Scientist: The starting design is a nanobody against a DUF4286 domain-containing protein from unclassified Bacteroidales.

Target: MIIFNTTYHVDDEIHSDYLDYIRSTFIPQALESGFLYEARLARIVAQHNEPGTSYSLQFRVKNSDTLRLWLNTSGDSLNKELVARFGSKIAGFVTLLEEID

Nanobody: EVQLVESGGGLVQPGGSLRLSCAASGVDLSKYSTGWFRQAPGKGREFVATHINFELLTRTNYADSVKGRFTISRDNAGNSVYLQMNSLRAEDTAVYYCLFTRSMIIGSGPGYAYWGQGTQVTVSS

The predicted pose of the binder on its target:
Amino acid sequence: MIIFNTTYHVDDEIHSDYLDYIRSTFIPQALESGFLYEARLARIVAQHNEPGTSYSLQFRVKNSDTLRLWLNTSGDSLNKELVARFGSKIAGFVTLLEEID
Amino acid sequence: EVQLVESGGGLVQPGGSLRLSCAASGVDLSKYSTGWFRQAPGKGREFVATHINFELLTRTNYADSVKGRFTISRDNAGNSVYLQMNSLRAEDTAVYYCLFTRSMIIGSGPGYAYWGQGTQVTVSS
């Protein structure tokens, strides 16, 4: 099991639109295939004031092969829509995590 | 300091070919997604081609208007990316920009990507 984390850095002027889109459209569509599950959205608490605000969006996924399949299908379409809506005002950086128990 | 230098633009007749190059310094290209955008006079910047290079995803994408005519490629050892442009048409006339980014959002602004200064391509009789 892998945690698929994307850190989004979002320009100040689009925070409300970003959150509305992420919660109402992005997350429901990402979950639709059943490959990704247990969505978590959080704002990243910064130690210093920096331009923009960062958010962590996490999903659980069975393994890296399942994630690769999702990225090549639904993930590609969703990321293209993020570009179309927010353009240069958003960036997304992927980190893959594995829980340690 | 990171620098991207485009070259290979110029004047070419319709049906001709050009190969654009983008050489990177100050950054390891093998860790980045890369792409080409273009801007015609009086228009916004338009997507042309990308080579996506995320940890679990490697793929090329092309704008519909250039599919079958343009080919993006990269040389990690030479820290360079290329755009082979064949069967050029008047509507391909634009300034062409390369970009490198670690963002999965291709086309992110200067704070999230490195952009070149551009190279002019003019397709005219």

Numbering sequentially along each chain, how does it sit?

Colleague: The structures and binding effects are all computed, not measured. In CDR2, Leu56 rests against target Ser64, Leu67 and Leu96, while Arg59 forms a salt bridge with target Asp76. In CDR3, Ser103 and Met104 hydrogen-bond to the backbone of target Gly92, Ile105 meets target Leu82, Val83 and Ala91, and Tyr112 lies against target His9, Ile90 and Ala91.

Scientist: What does Gly109Asp do in CDR3?

Colleague: It ranks lower, so the starting design remains the current lead. Gly109 shares a backbone hydrogen bond with target Ser88, whereas the variant cannot be placed reliably. This loop arrangement may need glycine's flexibility.

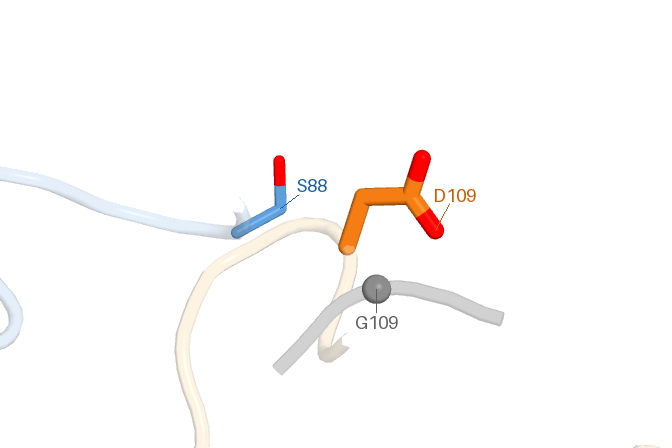
Gly109Asp beside target Ser88, with the old side chain gray, the new one orange and target residues blue. Here and below, any dashes link polar atoms that lie close in one sampled model; a bond that most other predictions lack is treated as absent in the text.

Scientist: And Leu56Ile/Ile105Leu?

Colleague: That is expected to enhance affinity greatly, and it becomes the current lead. Leu105 keeps isoleucine's contacts and also reaches target Tyr8, Asn79, Ile90 and Gly92. Ile56 trades target Ser64 for Leu71, and binder Phe54 picks up target Leu96. Leucine branches farther from the backbone and may fill the largely hydrophobic pocket better, though the two edits share the credit.

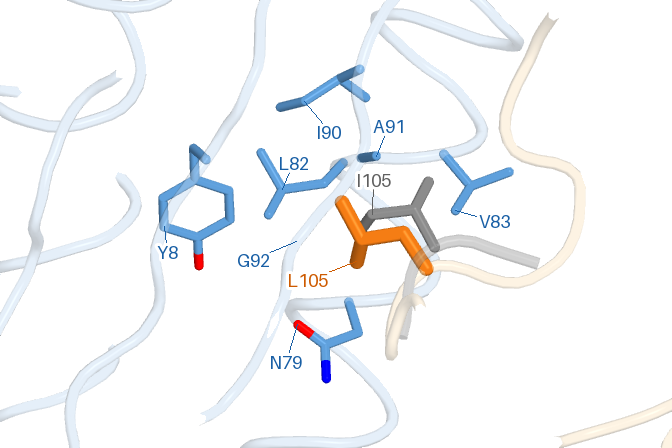
Ile105Leu among target Tyr8, Asn79, Leu82, Val83 and Ile90.

Scientist: What about Tyr112Leu?

Colleague: It is a far poorer predicted binder. Tyr112 now lies against target His9, Ala91 and Phe93, and with leucine no dependable pose emerges. A flat ring probably suits those aromatic neighbours better than a branched chain.

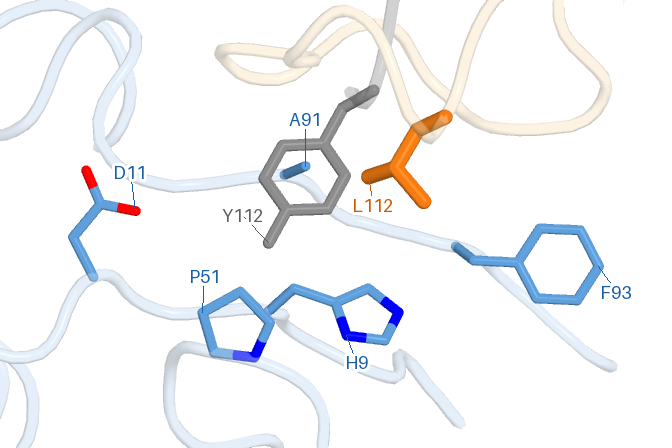
Tyr112Leu near target His9, Ala91 and Phe93.

Scientist: How does Ile56Gln/Arg59Gln fare in CDR2?

Colleague: The calculation strongly disfavors it, leaving the placement uncertain. It puts a polar amide where Ile56 touches target Leu67, Leu71 and Leu96, and removes the charge that pairs Arg59 with target Asp76. Either could be responsible.

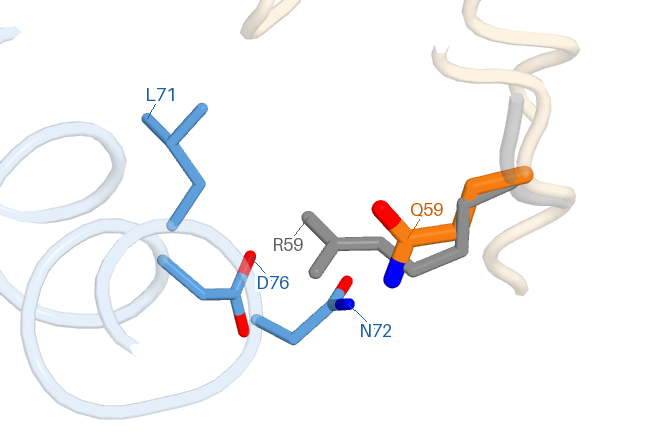
Arg59Gln laid onto the earlier pose, near target Leu71, Asn72 and Asp76.

Scientist: What happens with Leu57Tyr/Met104Glu?

Colleague: It is much less likely to bind, by the model, and has no credible pose. Leu57 touches target Leu71, and Met104 touches target Val94. Tyrosine may be too bulky, or glutamate's charge may be unwelcome beside valine.

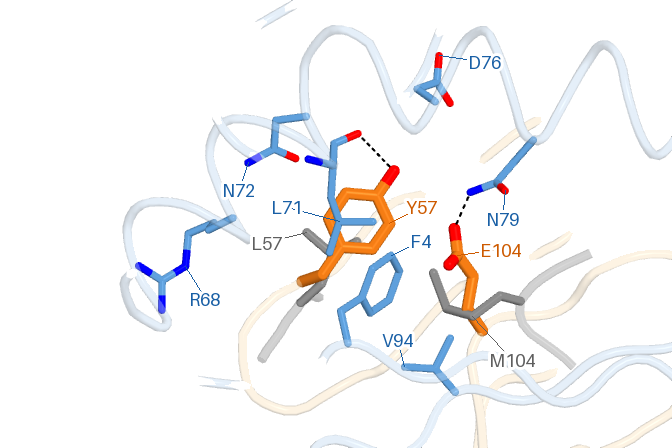
Leu57Tyr/Met104Glu with target Leu71, Asn79 and Val94.

Scientist: And the step with Gly107Ser/Gly111Arg?

Colleague: It ranks higher, and both edits carry forward. Gly107 only grazes the target, whereas Ser107 settles against target Gly87. Gly111 has no lasting contact, but Arg111 forms a salt bridge with target Asp11. That charge pairing plausibly helps, though neither edit is isolated. Meanwhile, binder Gly109 loses its backbone bond to target Ser88.

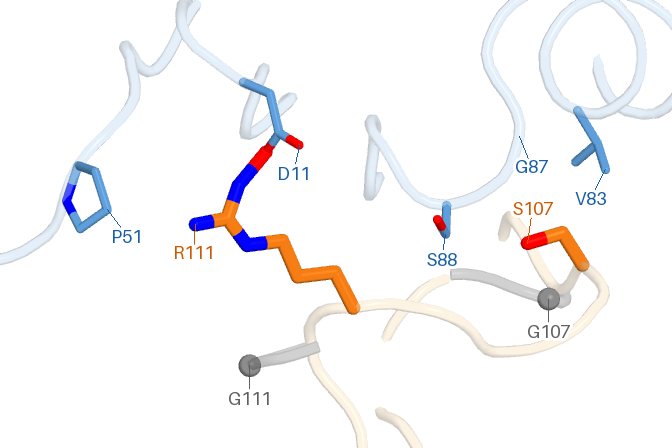
Gly107Ser/Gly111Arg near target Asp11, Gly87 and Ser88.

Scientist: What does Leu57Val/Leu105Gly give?

Colleague: A much poorer predicted binder, without a trustworthy pose. Valine shortens the side chain touching target Leu71, and glycine removes the one nestled among target Tyr8, Leu82, Val83 and Ile90. I suspect the emptied pocket, but both edits could contribute.

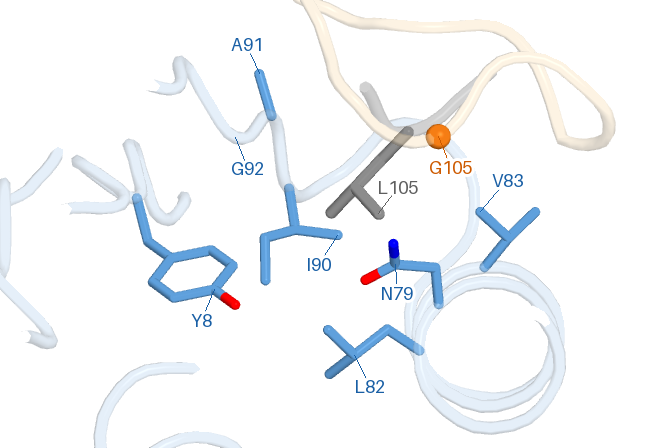
Leu105Gly laid onto the earlier pose, among target Tyr8, Leu82, Val83 and Ile90.

Scientist: What about Leu29Phe, in CDR1?

Colleague: It ranks about level, so the current lead stays. Neither side chain holds a contact with the target. Binder Arg111 gains a hydrogen bond to the backbone of target Pro51, with no evident benefit.

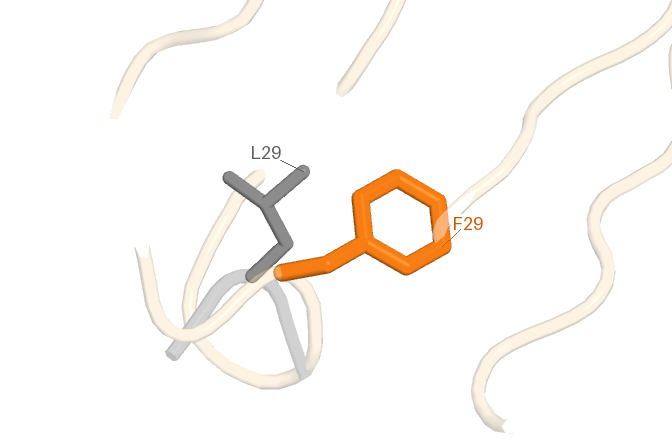
Leu29Phe, with no target residue close enough to be drawn.

Scientist: And Leu105Asp?

Colleague: It is expected to reduce affinity sharply, and the model cannot settle on a pose. Aspartate branches like leucine but is charged, and burying it among target Leu82, Val83 and Ile90 would probably cost too much lost hydration.

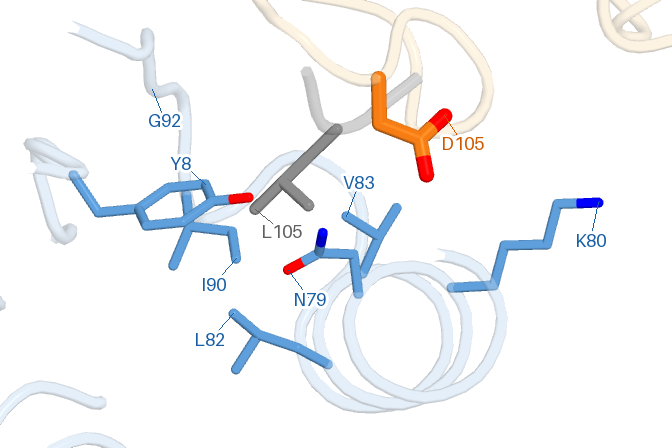
Leu105Asp near target Tyr8, Leu82, Val83 and Ile90.

Scientist: How does Leu105Gln/Arg111His come out?

Colleague: It ranks far lower, with no reliable placement. Glutamine brings polarity to leucine's pocket, while histidine, shorter and mostly neutral, is unlikely to preserve the salt bridge to target Asp11. Their effects cannot be separated.

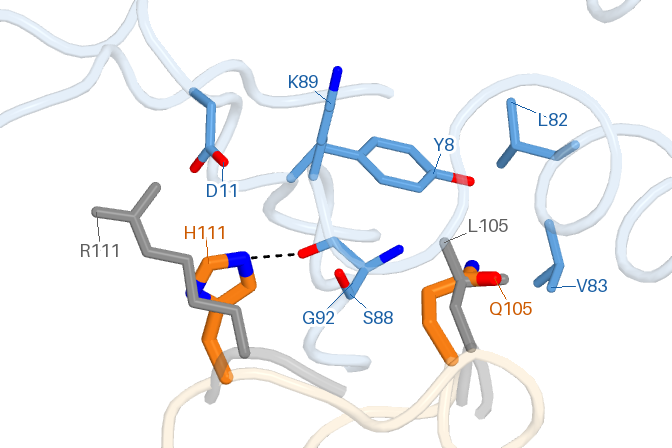
Leu105Gln/Arg111His with target Tyr8, Asp11, Leu82 and Val83.

Scientist: What does Tyr112Phe change?

Colleague: Predicted affinity is essentially unchanged, and the current lead keeps tyrosine. Phenylalanine touches the same target His9, Ala91 and Phe93. Elsewhere, binder Arg111 gains a hydrogen bond to target His9, and binder Arg59 loses one to the backbone of target Asn72. Taken with the leucine result, this suggests the ring matters more than the hydroxyl.

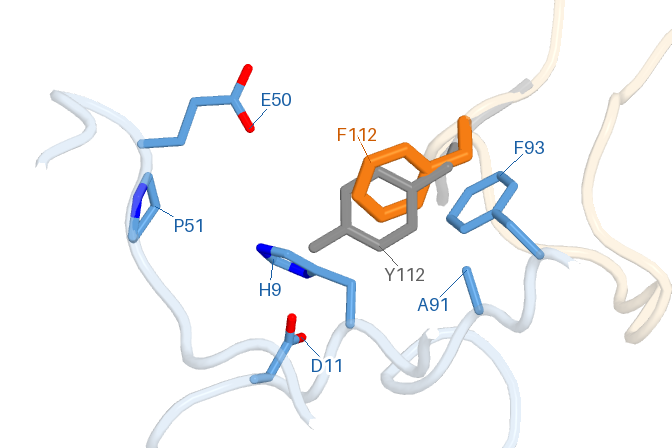
Tyr112Phe beside target His9, Ala91 and Phe93.

Scientist: And Ser103Thr?

Colleague: It is strongly disfavored by the calculation. Threonine keeps the hydrogen bond to target Gly92 and the contact with Phe93, but loses Ala91. Its extra methyl may crowd a tight spot, although so small a contact change hardly explains so large a drop.

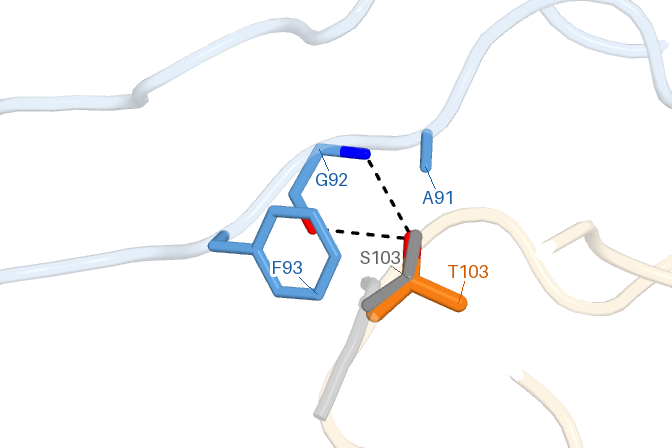
Ser103Thr against target Ala91, Gly92 and Phe93.

Scientist: What about Arg59His/Ser103Arg?

Colleague: That is less likely to bind, by the model. His59 hydrogen-bonds to target Asp76 but lacks arginine's salt bridge and its bonds to target Asn72. Arg103 keeps target Phe93 while losing Ala91 and the Gly92 bond. The pose also shifts, taking binder Ile56 from target Leu67 and Arg68 toward Ile2, Ser64 and Glu98, perhaps to accommodate the long Arg103.

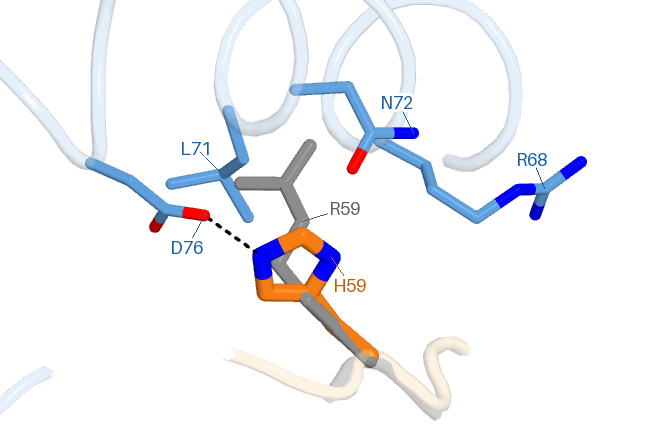
Arg59His near target Leu71, Asn72 and Asp76, with the old binder laid onto the new pose.

Scientist: How does Leu57Pro/Arg111Pro fare?

Colleague: It is a far poorer predicted binder, and its position is unresolved. The edits remove the leucine touching target Leu71 and the arginine paired with target Asp11. Proline also restricts the backbone, so either loop might be distorted.

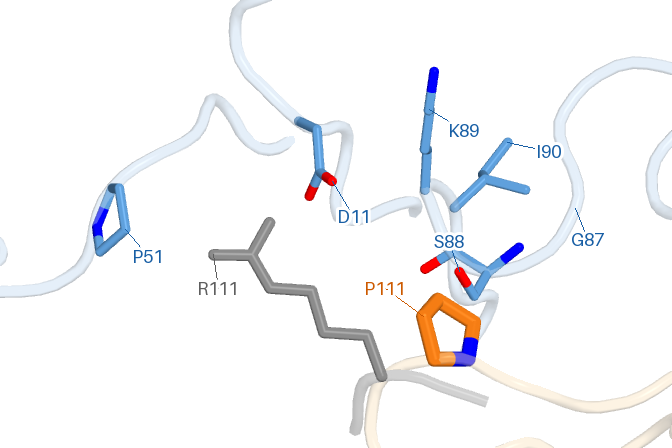
Arg111Pro laid onto the earlier pose, near target Asp11, Ser88 and Lys89.

Scientist: And Ser103Phe/Pro110Gly?

Colleague: It ranks much lower, with no convincing pose. Phenylalanine cannot make serine's side-chain hydrogen bond to target Gly92, and its bulk fits the suspicion that space is tight. Pro110 has no stable target contact, but glycine there could loosen CDR3.

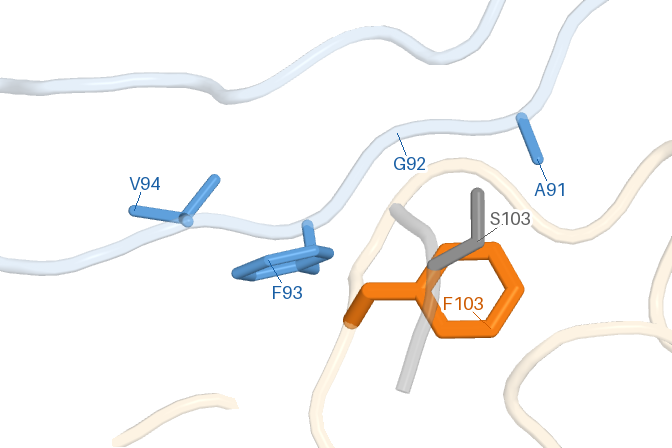
Ser103Phe by target Ala91, Gly92, Phe93 and Val94.

Scientist: What does Gly109Asp do on the current lead?

Colleague: Here it is favored by the calculation and carries forward. Both residues merely brush target Ser88, so local contacts do not explain the gain. In CDR2, Glu55 gains target Val94 and Leu96, and Leu57 gains target Leu67, while Ile56 loses target Leu67, Arg68 and Leu71. Unlike in the starting design, Gly109 has no backbone bond to lose, which may be why the edit is now tolerated.

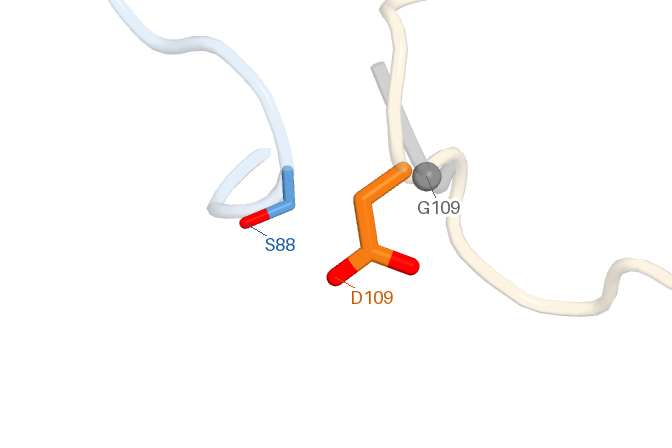
Gly109Asp next to target Ser88.

Scientist: What about Arg59Ser/Ser107Leu?

Colleague: It is expected to reduce affinity greatly, and no firm pose is found. Serine gives up arginine's salt bridge to target Asp76 and probably its reach to Asn72. Leucine may also crowd target Gly87, where Ser107 rests.

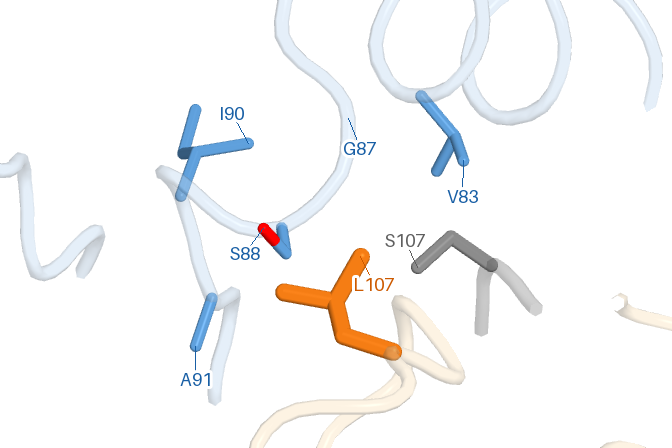
Ser107Leu near target Val83, Gly87 and Ser88.

Scientist: And Leu105Glu?

Colleague: It is far less likely to bind, by the model, and cannot be placed with confidence. Glutamate is longer than aspartate but brings the same charge to the pocket around target Leu82, Val83 and Ile90, which appears to need a hydrocarbon side chain.

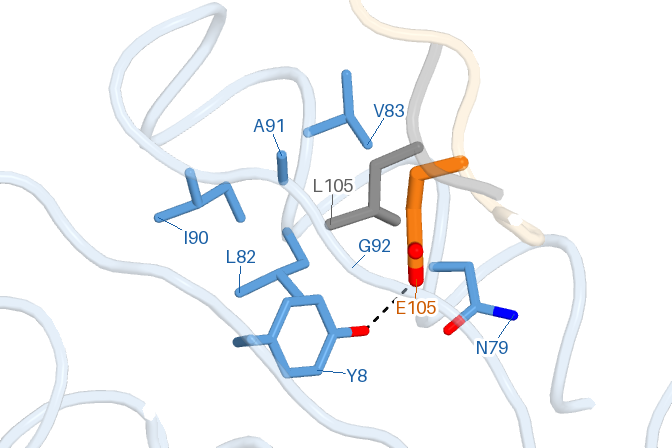
Leu105Glu among target Tyr8, Leu82, Val83 and Ile90.

Scientist: Which design comes out best overall?

Colleague: The one carrying Leu56Ile/Ile105Leu/Gly107Ser/Gly109Asp/Gly111Arg. It ranks far above the start, and its predicted interface is confident.

Final sequence: EVQLVESGGGLVQPGGSLRLSCAASGVDLSKYSTGWFRQAPGKGREFVATHINFEILTRTNYADSVKGRFTISRDNAGNSVYLQMNSLRAEDTAVYYCLFTRSMLISSDPRYAYWGQGTQVTVSS

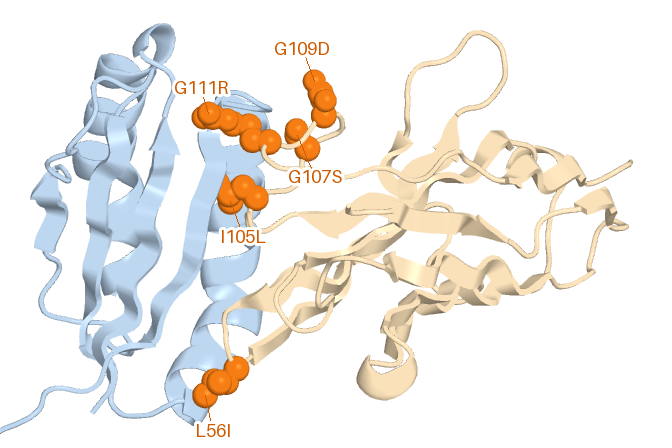
The final complex, with the target pale blue, the binder pale orange and side chains that differ from the start as orange spheres.

Scientist: So what does this target want from a binder?

Colleague: The predictions favor a CDR3 fitted along the target strand from Ile90 to Val94. That means leucine at binder position 105 to fill the hydrophobic pocket, a small serine at 103, an aromatic ring at 112, and Met104 holding its backbone bond to target Gly92. In CDR2, they favor hydrophobic residues at 56 and 57 against target Leu96, Leu67 and Leu71. Arginines at 59 and 111 complement target Asp76 and Asp11, though the evidence for these and for the CDR2 hydrophobes comes from paired edits.

The calculation disfavors charge at binder position 105, added bulk at 103 and loss of the ring at 112. Every step removing either arginine also ranks lower. Aspartate at 109 is favored only in the later design, so an edit is best judged in the loop that will carry it.